Substitutions in an antibody Fv against a corrinoid protein methyltransferase

Our target came from the 5-methyltetrahydrofolate:corrinoid/iron-sulfur protein co-methyltransferase of Eubacteriales: MEIIGELINTSRKLISEAVKKKDGQYIRNIAKLQQESGATYIDVNCGTFMQNEVETMEWLVDNVLQGCNLPLCIDSPNPLALDAGLGKSKNGRTMINSIK

Our starting antibody Fv was: VH: QVQLTESGPGLVAPSQSLSITCTVSGFSLLAYDVHWVRQPPGKGLEWLVVIQYDGKEGYNSALKSRLSISKDNSKSQVFLKMNSLQTDDTAMYYCARSSKMNYWGQGTTLTVSS VL: DIELTQSPATLSVTPGDSVSLSCRASQSIYGYLHWYQQKSHESPRLLIKYADSLDSGIPSRFSGSGSGTDFTLSINSVETEDFGMYFCQQSDETPYTFGGGTKLEIK

Predicted structure:
């Protein structure tokens, strides 16, 4: 059974504020909580963030990978952000959510 | 693999202009910002300018009147120009990728001397 | 412009000692603080990004902490290869700025 943790999304106010302030501990805590609550994948989505989506995705993925050991799904319509998210994991722990 | 390489004139007379090029490989200038940073001999690091992935520019406020930056995405090149050089512009000039500067070039030395 | 003040200016230590380097910002820069090592005749090398995240390939004896205005780089059990200059840098707002550096040298 696959249970996707979807809390790491910049459309959420607290996530957006953490990204804006580069509060990595908050992101790591959220990733940890999703794993402890039974998630089997973590979705990472920064498509609604108003600044540099590529660097934002890199930062988010880096912190999520530090906060849990689950596989990640990189969720973005921007192919450059998808590539950046995949570049942060060399162990096959990330995948693309190809919506379009 | 990510690489940045600076090339410039080496020696320039006072009042002349500097033109240096950062050639990048292993990443797209459409995805990442490139920064210029200089270091006078035996001294600390001074941030000069950025050209962002989307073409926006940001300048050191003390040097803004003398600096310009541009890029050619298709040639993977970033260009720095600095006018009205003086002897205290003598330094190592680096280009670096991203605001956290996780990749640096090896630098190119500029000496401003008459 | 945001001023970064590093202290001390010089640390003289013996390999095996543990040390802490300070960087203080003139205003809050949140988590937008990065640490670099620079050895003689080399380009700077990123050690810690965004205050507390090790860059890829950096030994785990390096760690970073802090947020807002006060930041610390710690080296647990200094190795001979660690001697050199250390700089902090902020990326909260342009112009980006560097601290004046701390020299880590052998006692």
């Amino acid at each position: 059974m696959e249970i996707i943790g979807e809390l790491i999304n910049t459309s959420r106010k607290l996530i957006s504020e953490a990204v804006k302030k580069k509060d990595g501990q908050y992101i790591r805590n959220i990733a940890k909580l999703q794993q402890e609550s039974g998630a089997t994948y973590i979705d990472v989505n920064c498509g609604t963030f108003m600044q540099n989506e590529v660097e934002t995705m890199e930062w988010l993925v880096d912190n999520v990978l530090q906060g849990c050991n689950l596989p990640l799904c990189i969720d973005s319509p921007n192919p450059l952000a998808l590539d950046a998210g995949l570049g942060k994991s060399k162990n096959g722990r990330t995948m693309i959510n190809s919506i379009k | 693999q990510v690489q940045l390489t600076e090339s410039g004139p080496g020696l320039v007379a006072p009042s002349q202009s500097l033109s240096i090029t950062c050639t990048v490989s292993g990443f797209s200038l459409l995805a990442y910002d490139v920064h210029w940073v200089r270091q006078p001999p035996g001294k600390g690091l001074e941030w000069l300018v950025v050209i962002q992935y989307d073409g926006k520019e940001g300048y050191n406020s003390a040097l803004k009147s003398r600096l310009s930056i541009s890029k050619d995405n298709s040639k993977s090149q970033v260009f720095l120009k600095m006018n009205s050089l003086q002897t205290d512009d003598t330094a190592m000039y680096y280009c670096a990728r991203s605001s956290k500067m996780n990749y640096w070039g090896q630098g190119t030395t500029l000496t401003v001397s008459s | 412009d945001i001023e970064l003040t590093q202290s001390p200016a010089t640390l003289s230590v013996t390999p095996g000692d543990s040390v802490s380097l300070s960087c203080r910002a003139s205003q809050s820069i949140y988590g937008y603080l990065h640490w670099y090592q620079q050895k003689s005749h080399e380009s700077p090398r990123l050690l810690i990004k965004y205050a507390d995240s090790l860059d890829s390939g950096i030994p785990s004896r390096f760690s970073g902490s802090g947020s807002g205005t006060d930041f610390t780089l710690s080296i647990n059990s200094v190795e001979t290869e660690d001697f050199g200059m250390y700089f902090c840098q902020q990326s909260d707002e342009t112009p980006y700025t560097f601290g004046g550096g701390t020299k880590l040298e052998i006692k």

Let us look at the site, a mostly helical surface rich in charged side chains. VH faced the target's Asn52, Val54, Glu55 and Glu58, while VL reached from Lys20, Lys21 and Lys22 across Arg28, Trp59 and Asp62. I will label antibody residues VH or VL, numbered sequentially along each chain; unlabelled residues belong to the target.

Every structure and every effect on binding here came from computation, not experiment. Each mutant was built on, and compared with, the best design up to that point, which I will call the template.

1. Under the substitution of VL tyrosine 50 to histidine, predicted binding was far worse. The tyrosine, in CDR-L2, had rested against Lys22 and Trp59. The mutant could not be placed reliably on the target, perhaps because a smaller, more polar ring covered those side chains poorly.

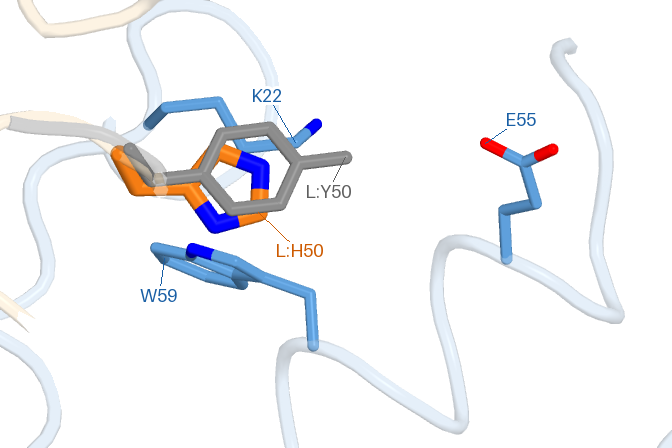
VL tyrosine 50 to histidine, overlaid on the template's pose, with the old side chain gray, the new one orange, and the target's Lys22, Glu55 and Trp59 blue. Each close-up shows one of several predicted models, with close polar atoms joined by dashes; the discussion ignores those that don't recur across predictions.

2. Next to the template, the VL lysine 49 to asparagine mutant was predicted to bind far worse. This framework lysine had formed a salt bridge with Asp62, despite lying near the like charge of Lys88. No dependable pose emerged, and short, neutral asparagine presumably could not replace that pairing.

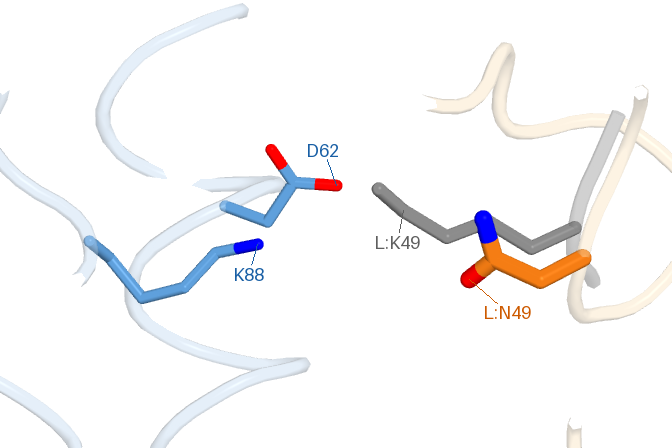
VL lysine 49 to asparagine, with Asp62 and Lys88.

3. For VL tyrosine 50 to phenylalanine, computed binding was much lower, again without a trustworthy pose. Notice that only the hydroxyl was removed. An aromatic ring for Lys22 and Trp59 was apparently insufficient, although the starting contacts did not reveal what the hydroxyl contributed.

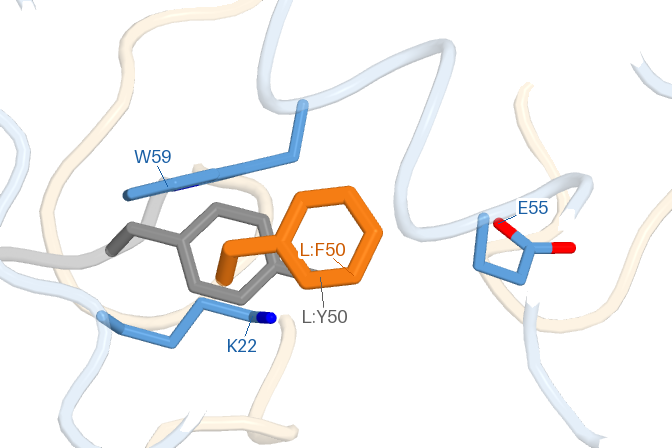
VL tyrosine 50 to phenylalanine, with Lys22, Glu55 and Trp59.

4. With VL aspartate 52 changed to tryptophan, predicted binding was far worse. The aspartate, in CDR-L2, had made a salt bridge with Arg28. The mutant's placement was uncertain, but exchanging the arginine's charged partner for a bulky neutral ring was a plausible cause.

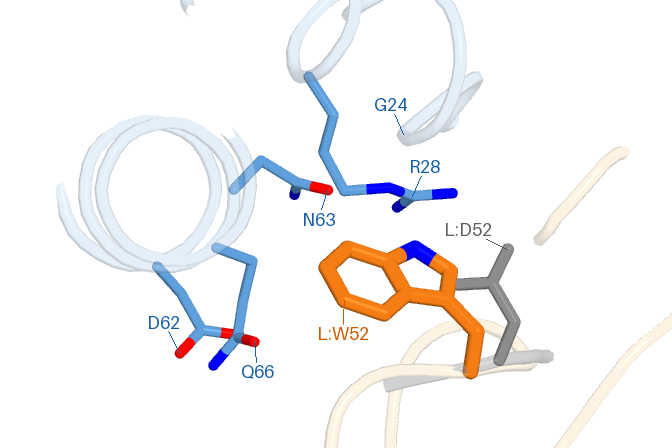
VL aspartate 52 to tryptophan, with Arg28, Asp62, Asn63 and Gln66.

5. Compared with the template, the VH alanine 31 to tyrosine mutant bound far worse in the model. The alanine's methyl group, in CDR-H1, had sat against Val54. No convincing complex was found, possibly because that small hydrophobic contact left no room for a ring.

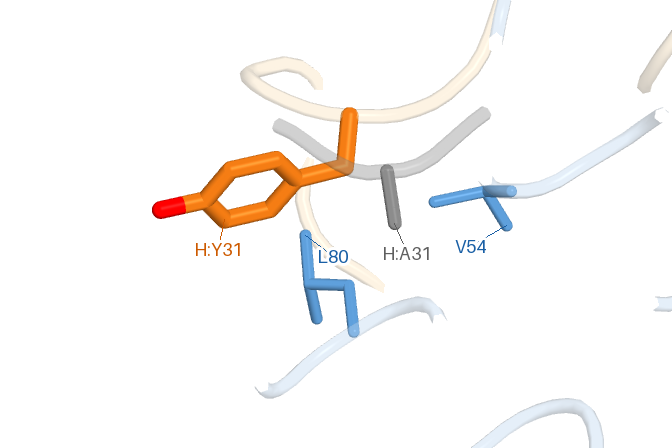
VH alanine 31 to tyrosine, with Val54 and Leu80.

6. For VH serine 98 to threonine together with VH lysine 100 to threonine, expected binding was much lower. In CDR-H3, the serine had hydrogen-bonded to Glu55 and the lysine had paired with Glu58. The mutant had no reliable pose. Removing a positive charge beside two glutamates looked costly, but we could not separate the substitutions.

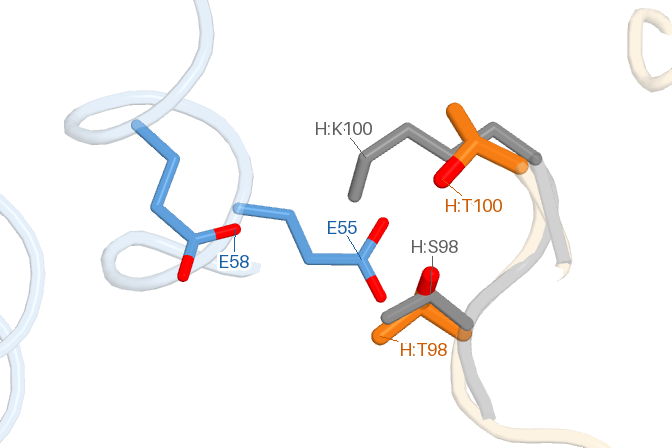
VH serine 98 and lysine 100, each to threonine, overlaid on the template's pose with Glu55 and Glu58.

7. Under VL tyrosine 32 to histidine, predicted binding was far better. The tyrosine, in CDR-L1, had lain against Lys20, Lys21 and Lys22, hydrogen-bonding to Lys22 and the Lys20 backbone. Histidine kept only the backbone bond and the packing against Lys22. The smaller ring may have fitted more comfortably, though the contacts alone did not explain the gain. This mutant became the template.

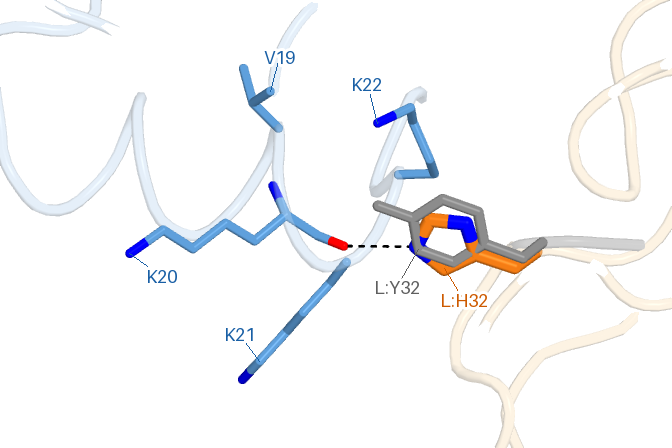
VL tyrosine 32 to histidine, with Lys20, Lys21 and Lys22.

8. Next to the new template, the VH tyrosine 32 to histidine mutant was predicted to bind far worse. This CDR-H1 tyrosine had packed against Val54 and Glu58 and hydrogen-bonded to the latter. Histidine only grazed Val54, Glu55 and Glu58, so here the same exchange seemed to leave the side chain too short.

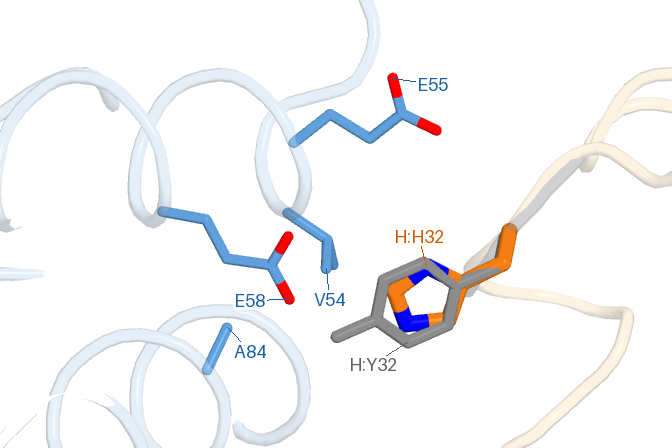
VH tyrosine 32 to histidine, with Val54, Glu55 and Glu58.

9. For VH tyrosine 53 to phenylalanine combined with VL tyrosine 30 to glycine, computed binding was much lower. In CDR-H2, phenylalanine still leaned on Asn52 but lost the template's hydrogen bond to its backbone. In CDR-L1, glycine gave up nearly all contact with Lys21, although VL His32 now packed there. Either loss could have been responsible.

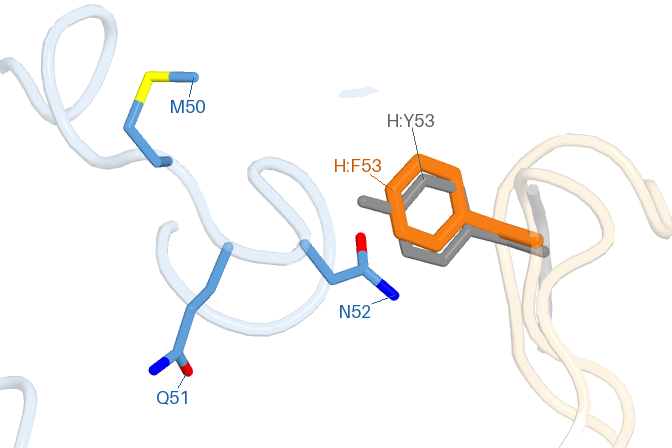
VH tyrosine 53 to phenylalanine, with Met50, Gln51 and Asn52.

10. Under VL aspartate 52 to serine, modelled binding was far worse. The salt bridge disappeared, and serine hardly reached Arg28. With a small replacement faring as poorly as a large one, the missing charge became the likelier explanation.

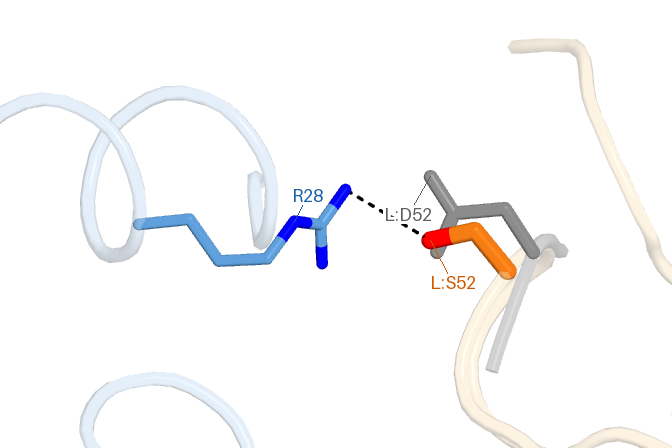
VL aspartate 52 to serine, with Arg28.

11. Relative to the template, the VL serine 53 to phenylalanine mutant was predicted to bind better. The serine, in CDR-L2, had merely brushed Arg28, Asn63 and Gln66. Phenylalanine lay against Asp62, Asn63 and Gln66, probably covering helix surface that had gone unused. Even polar residues offer carbon atoms for a ring to rest on. This substitution joined the template.

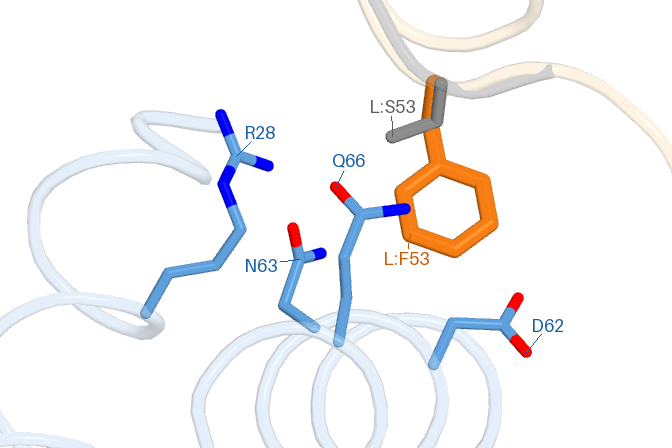
VL serine 53 to phenylalanine, with Arg28, Asp62, Asn63 and Gln66.

12. For VL lysine 49 to glutamine, expected binding was lower. Glutamine made only glancing contact with Trp59 and Asp62. As with asparagine, relief from repulsion by Lys88 apparently did not repay the lost salt bridge.

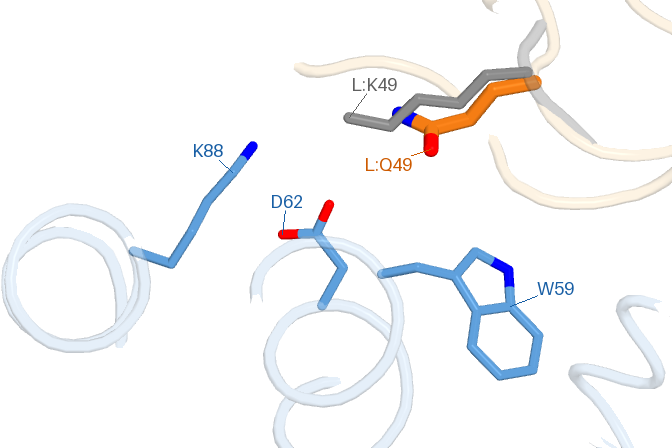
VL lysine 49 to glutamine, with Trp59, Asp62 and Lys88.

13. Under VH tyrosine 53 to lysine plus VH serine 99 to aspartate, predicted binding was far worse. In the template, the tyrosine had engaged Asn52, and the CDR-H3 serine had hydrogen-bonded to Glu55. The mutant found no dependable pose. Aspartate might have repelled Glu55, but neither substitution was tested alone.

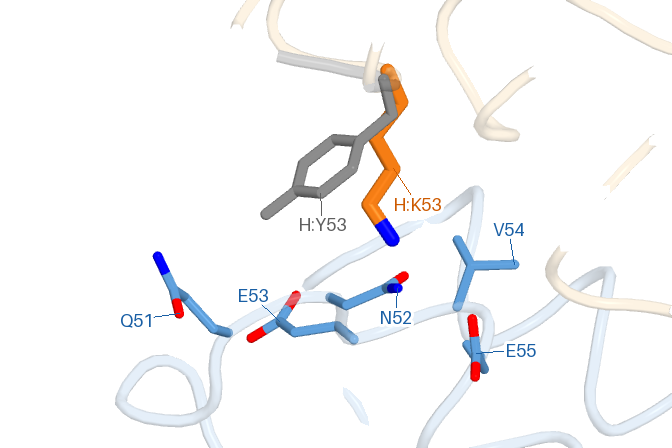
VH tyrosine 53 to lysine, overlaid on the template's pose with Asn52, Val54 and Glu55.

14. Next to the template, the VH serine 99 to glycine mutant was computed to bind far worse, and its placement was unreliable. Glycine had no hydroxyl to offer Glu55, and its flexibility may also have unsettled CDR-H3.

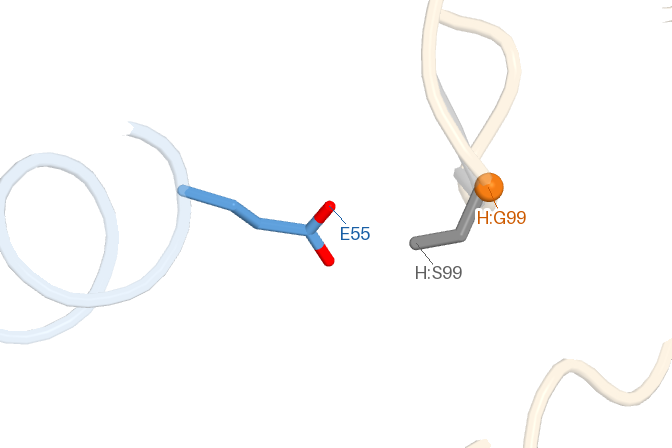
VH serine 99 to glycine, overlaid on the template's pose with Glu55.

15. For VH serine 99 to glycine paired with VL tyrosine 50 to arginine, predicted binding was much lower, with no credible pose. Glycine alone had already done comparable harm, so we learned little about arginine. In this template, however, VL Tyr50 hydrogen-bonded to Glu55 besides contacting Lys22 and Trp59, suggesting a role for its hydroxyl.

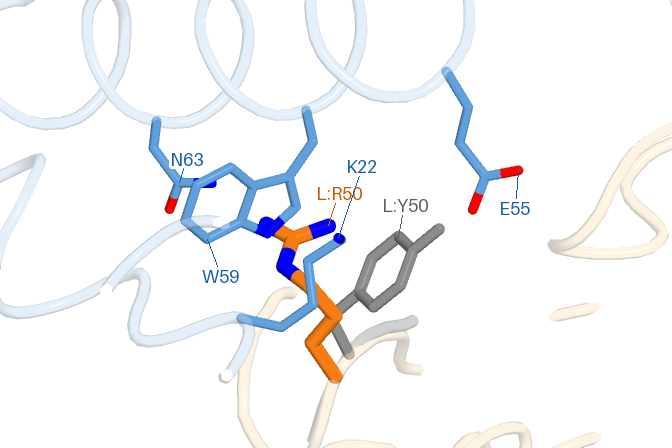
VL tyrosine 50 to arginine, overlaid on the template's pose with Lys22, Glu55 and Trp59.

16. Under VH tyrosine 53 to threonine, modelled binding was essentially unaffected, and the template stayed as it was. Threonine lost both the packing and the backbone bond at Asn52 and just skimmed Gln51, while VH Tyr32 gained contact with Glu55. This tolerance hinted that VL Tyr30 and VH Ser99 had mattered more in mutants 9 and 13, respectively.

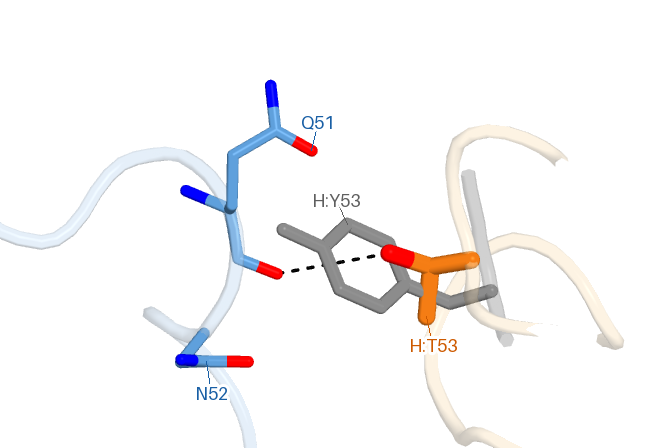
VH tyrosine 53 to threonine, with Gln51 and Asn52.

17. Compared with the template, the mutant carrying VH asparagine 102 to aspartate and VL leucine 54 to arginine was predicted to bind better. Neither position, in CDR-H3 and CDR-L2 respectively, touched the target consistently before or after, and VH Ser99 even lost its hydrogen bond to Glu55. The contacts therefore left the gain unexplained, and neither substitution could be credited alone. Both entered the template.

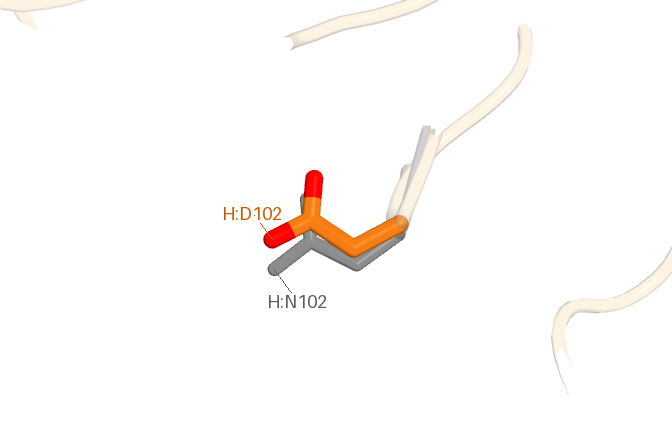
VH asparagine 102 to aspartate, with no target residue near enough to draw.

18. For VL aspartate 52 to phenylalanine, computed binding was much lower. The ring did settle against Arg28, but that packing apparently could not replace the salt bridge, in keeping with the tryptophan and serine mutants.

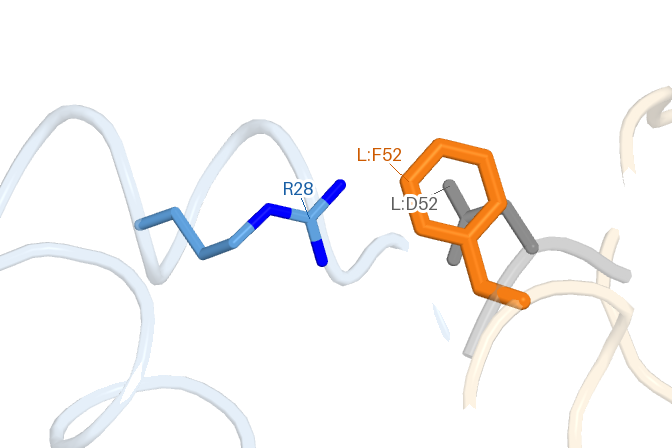
VL aspartate 52 to phenylalanine, with Arg28.

That left mutant 17 as the best design, carrying VL His32, VL Phe53, VL Arg54 and VH Asp102. Its interface was modelled with confidence, and it was predicted to bind far better than the starting antibody.

Its sequence was: VH: QVQLTESGPGLVAPSQSLSITCTVSGFSLLAYDVHWVRQPPGKGLEWLVVIQYDGKEGYNSALKSRLSISKDNSKSQVFLKMNSLQTDDTAMYYCARSSKMDYWGQGTTLTVSS VL: DIELTQSPATLSVTPGDSVSLSCRASQSIYGHLHWYQQKSHESPRLLIKYADFRDSGIPSRFSGSGSGTDFTLSINSVETEDFGMYFCQQSDETPYTFGGGTKLEIK

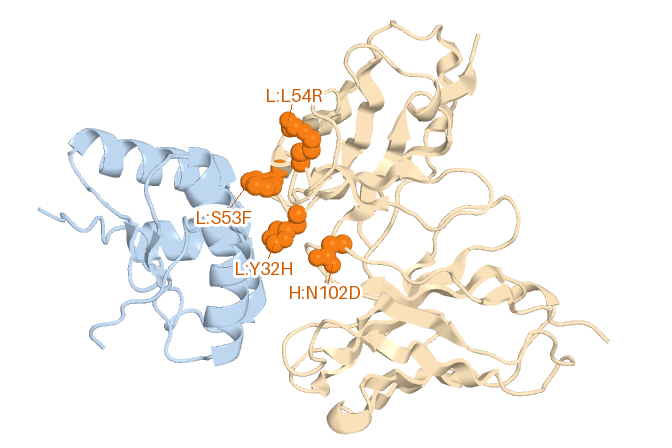
The final complex, with the target pale blue, the antibody pale orange, and the side chains that differ from the start as orange spheres.

So what did this target want? The predictions favored matched charges: an acid at VL 52 for Arg28 and lysine at VL 49 for Asp62. They favored tyrosine at VL 50, against Lys22 and Trp59, and at VH 32, reaching Val54 and Glu58. The clearest gains came from compact histidine at VL 32, beside Lys20 and Lys22, and phenylalanine at VL 53, over Asp62, Asn63 and Gln66.

They also favored a small side chain at VH 31 and serine at VH 99. VH Ser98, VH Lys100 and VL Tyr30 looked worth keeping, and VH Asp102 with VL Arg54 worth adding, though that evidence came only from paired substitutions. VH 53 tolerated threonine. The changes the predictions argued against were neutralizing the salt bridges, shortening the tyrosines at VL 50 and VH 32, crowding Val54, and putting glycine at VH 99.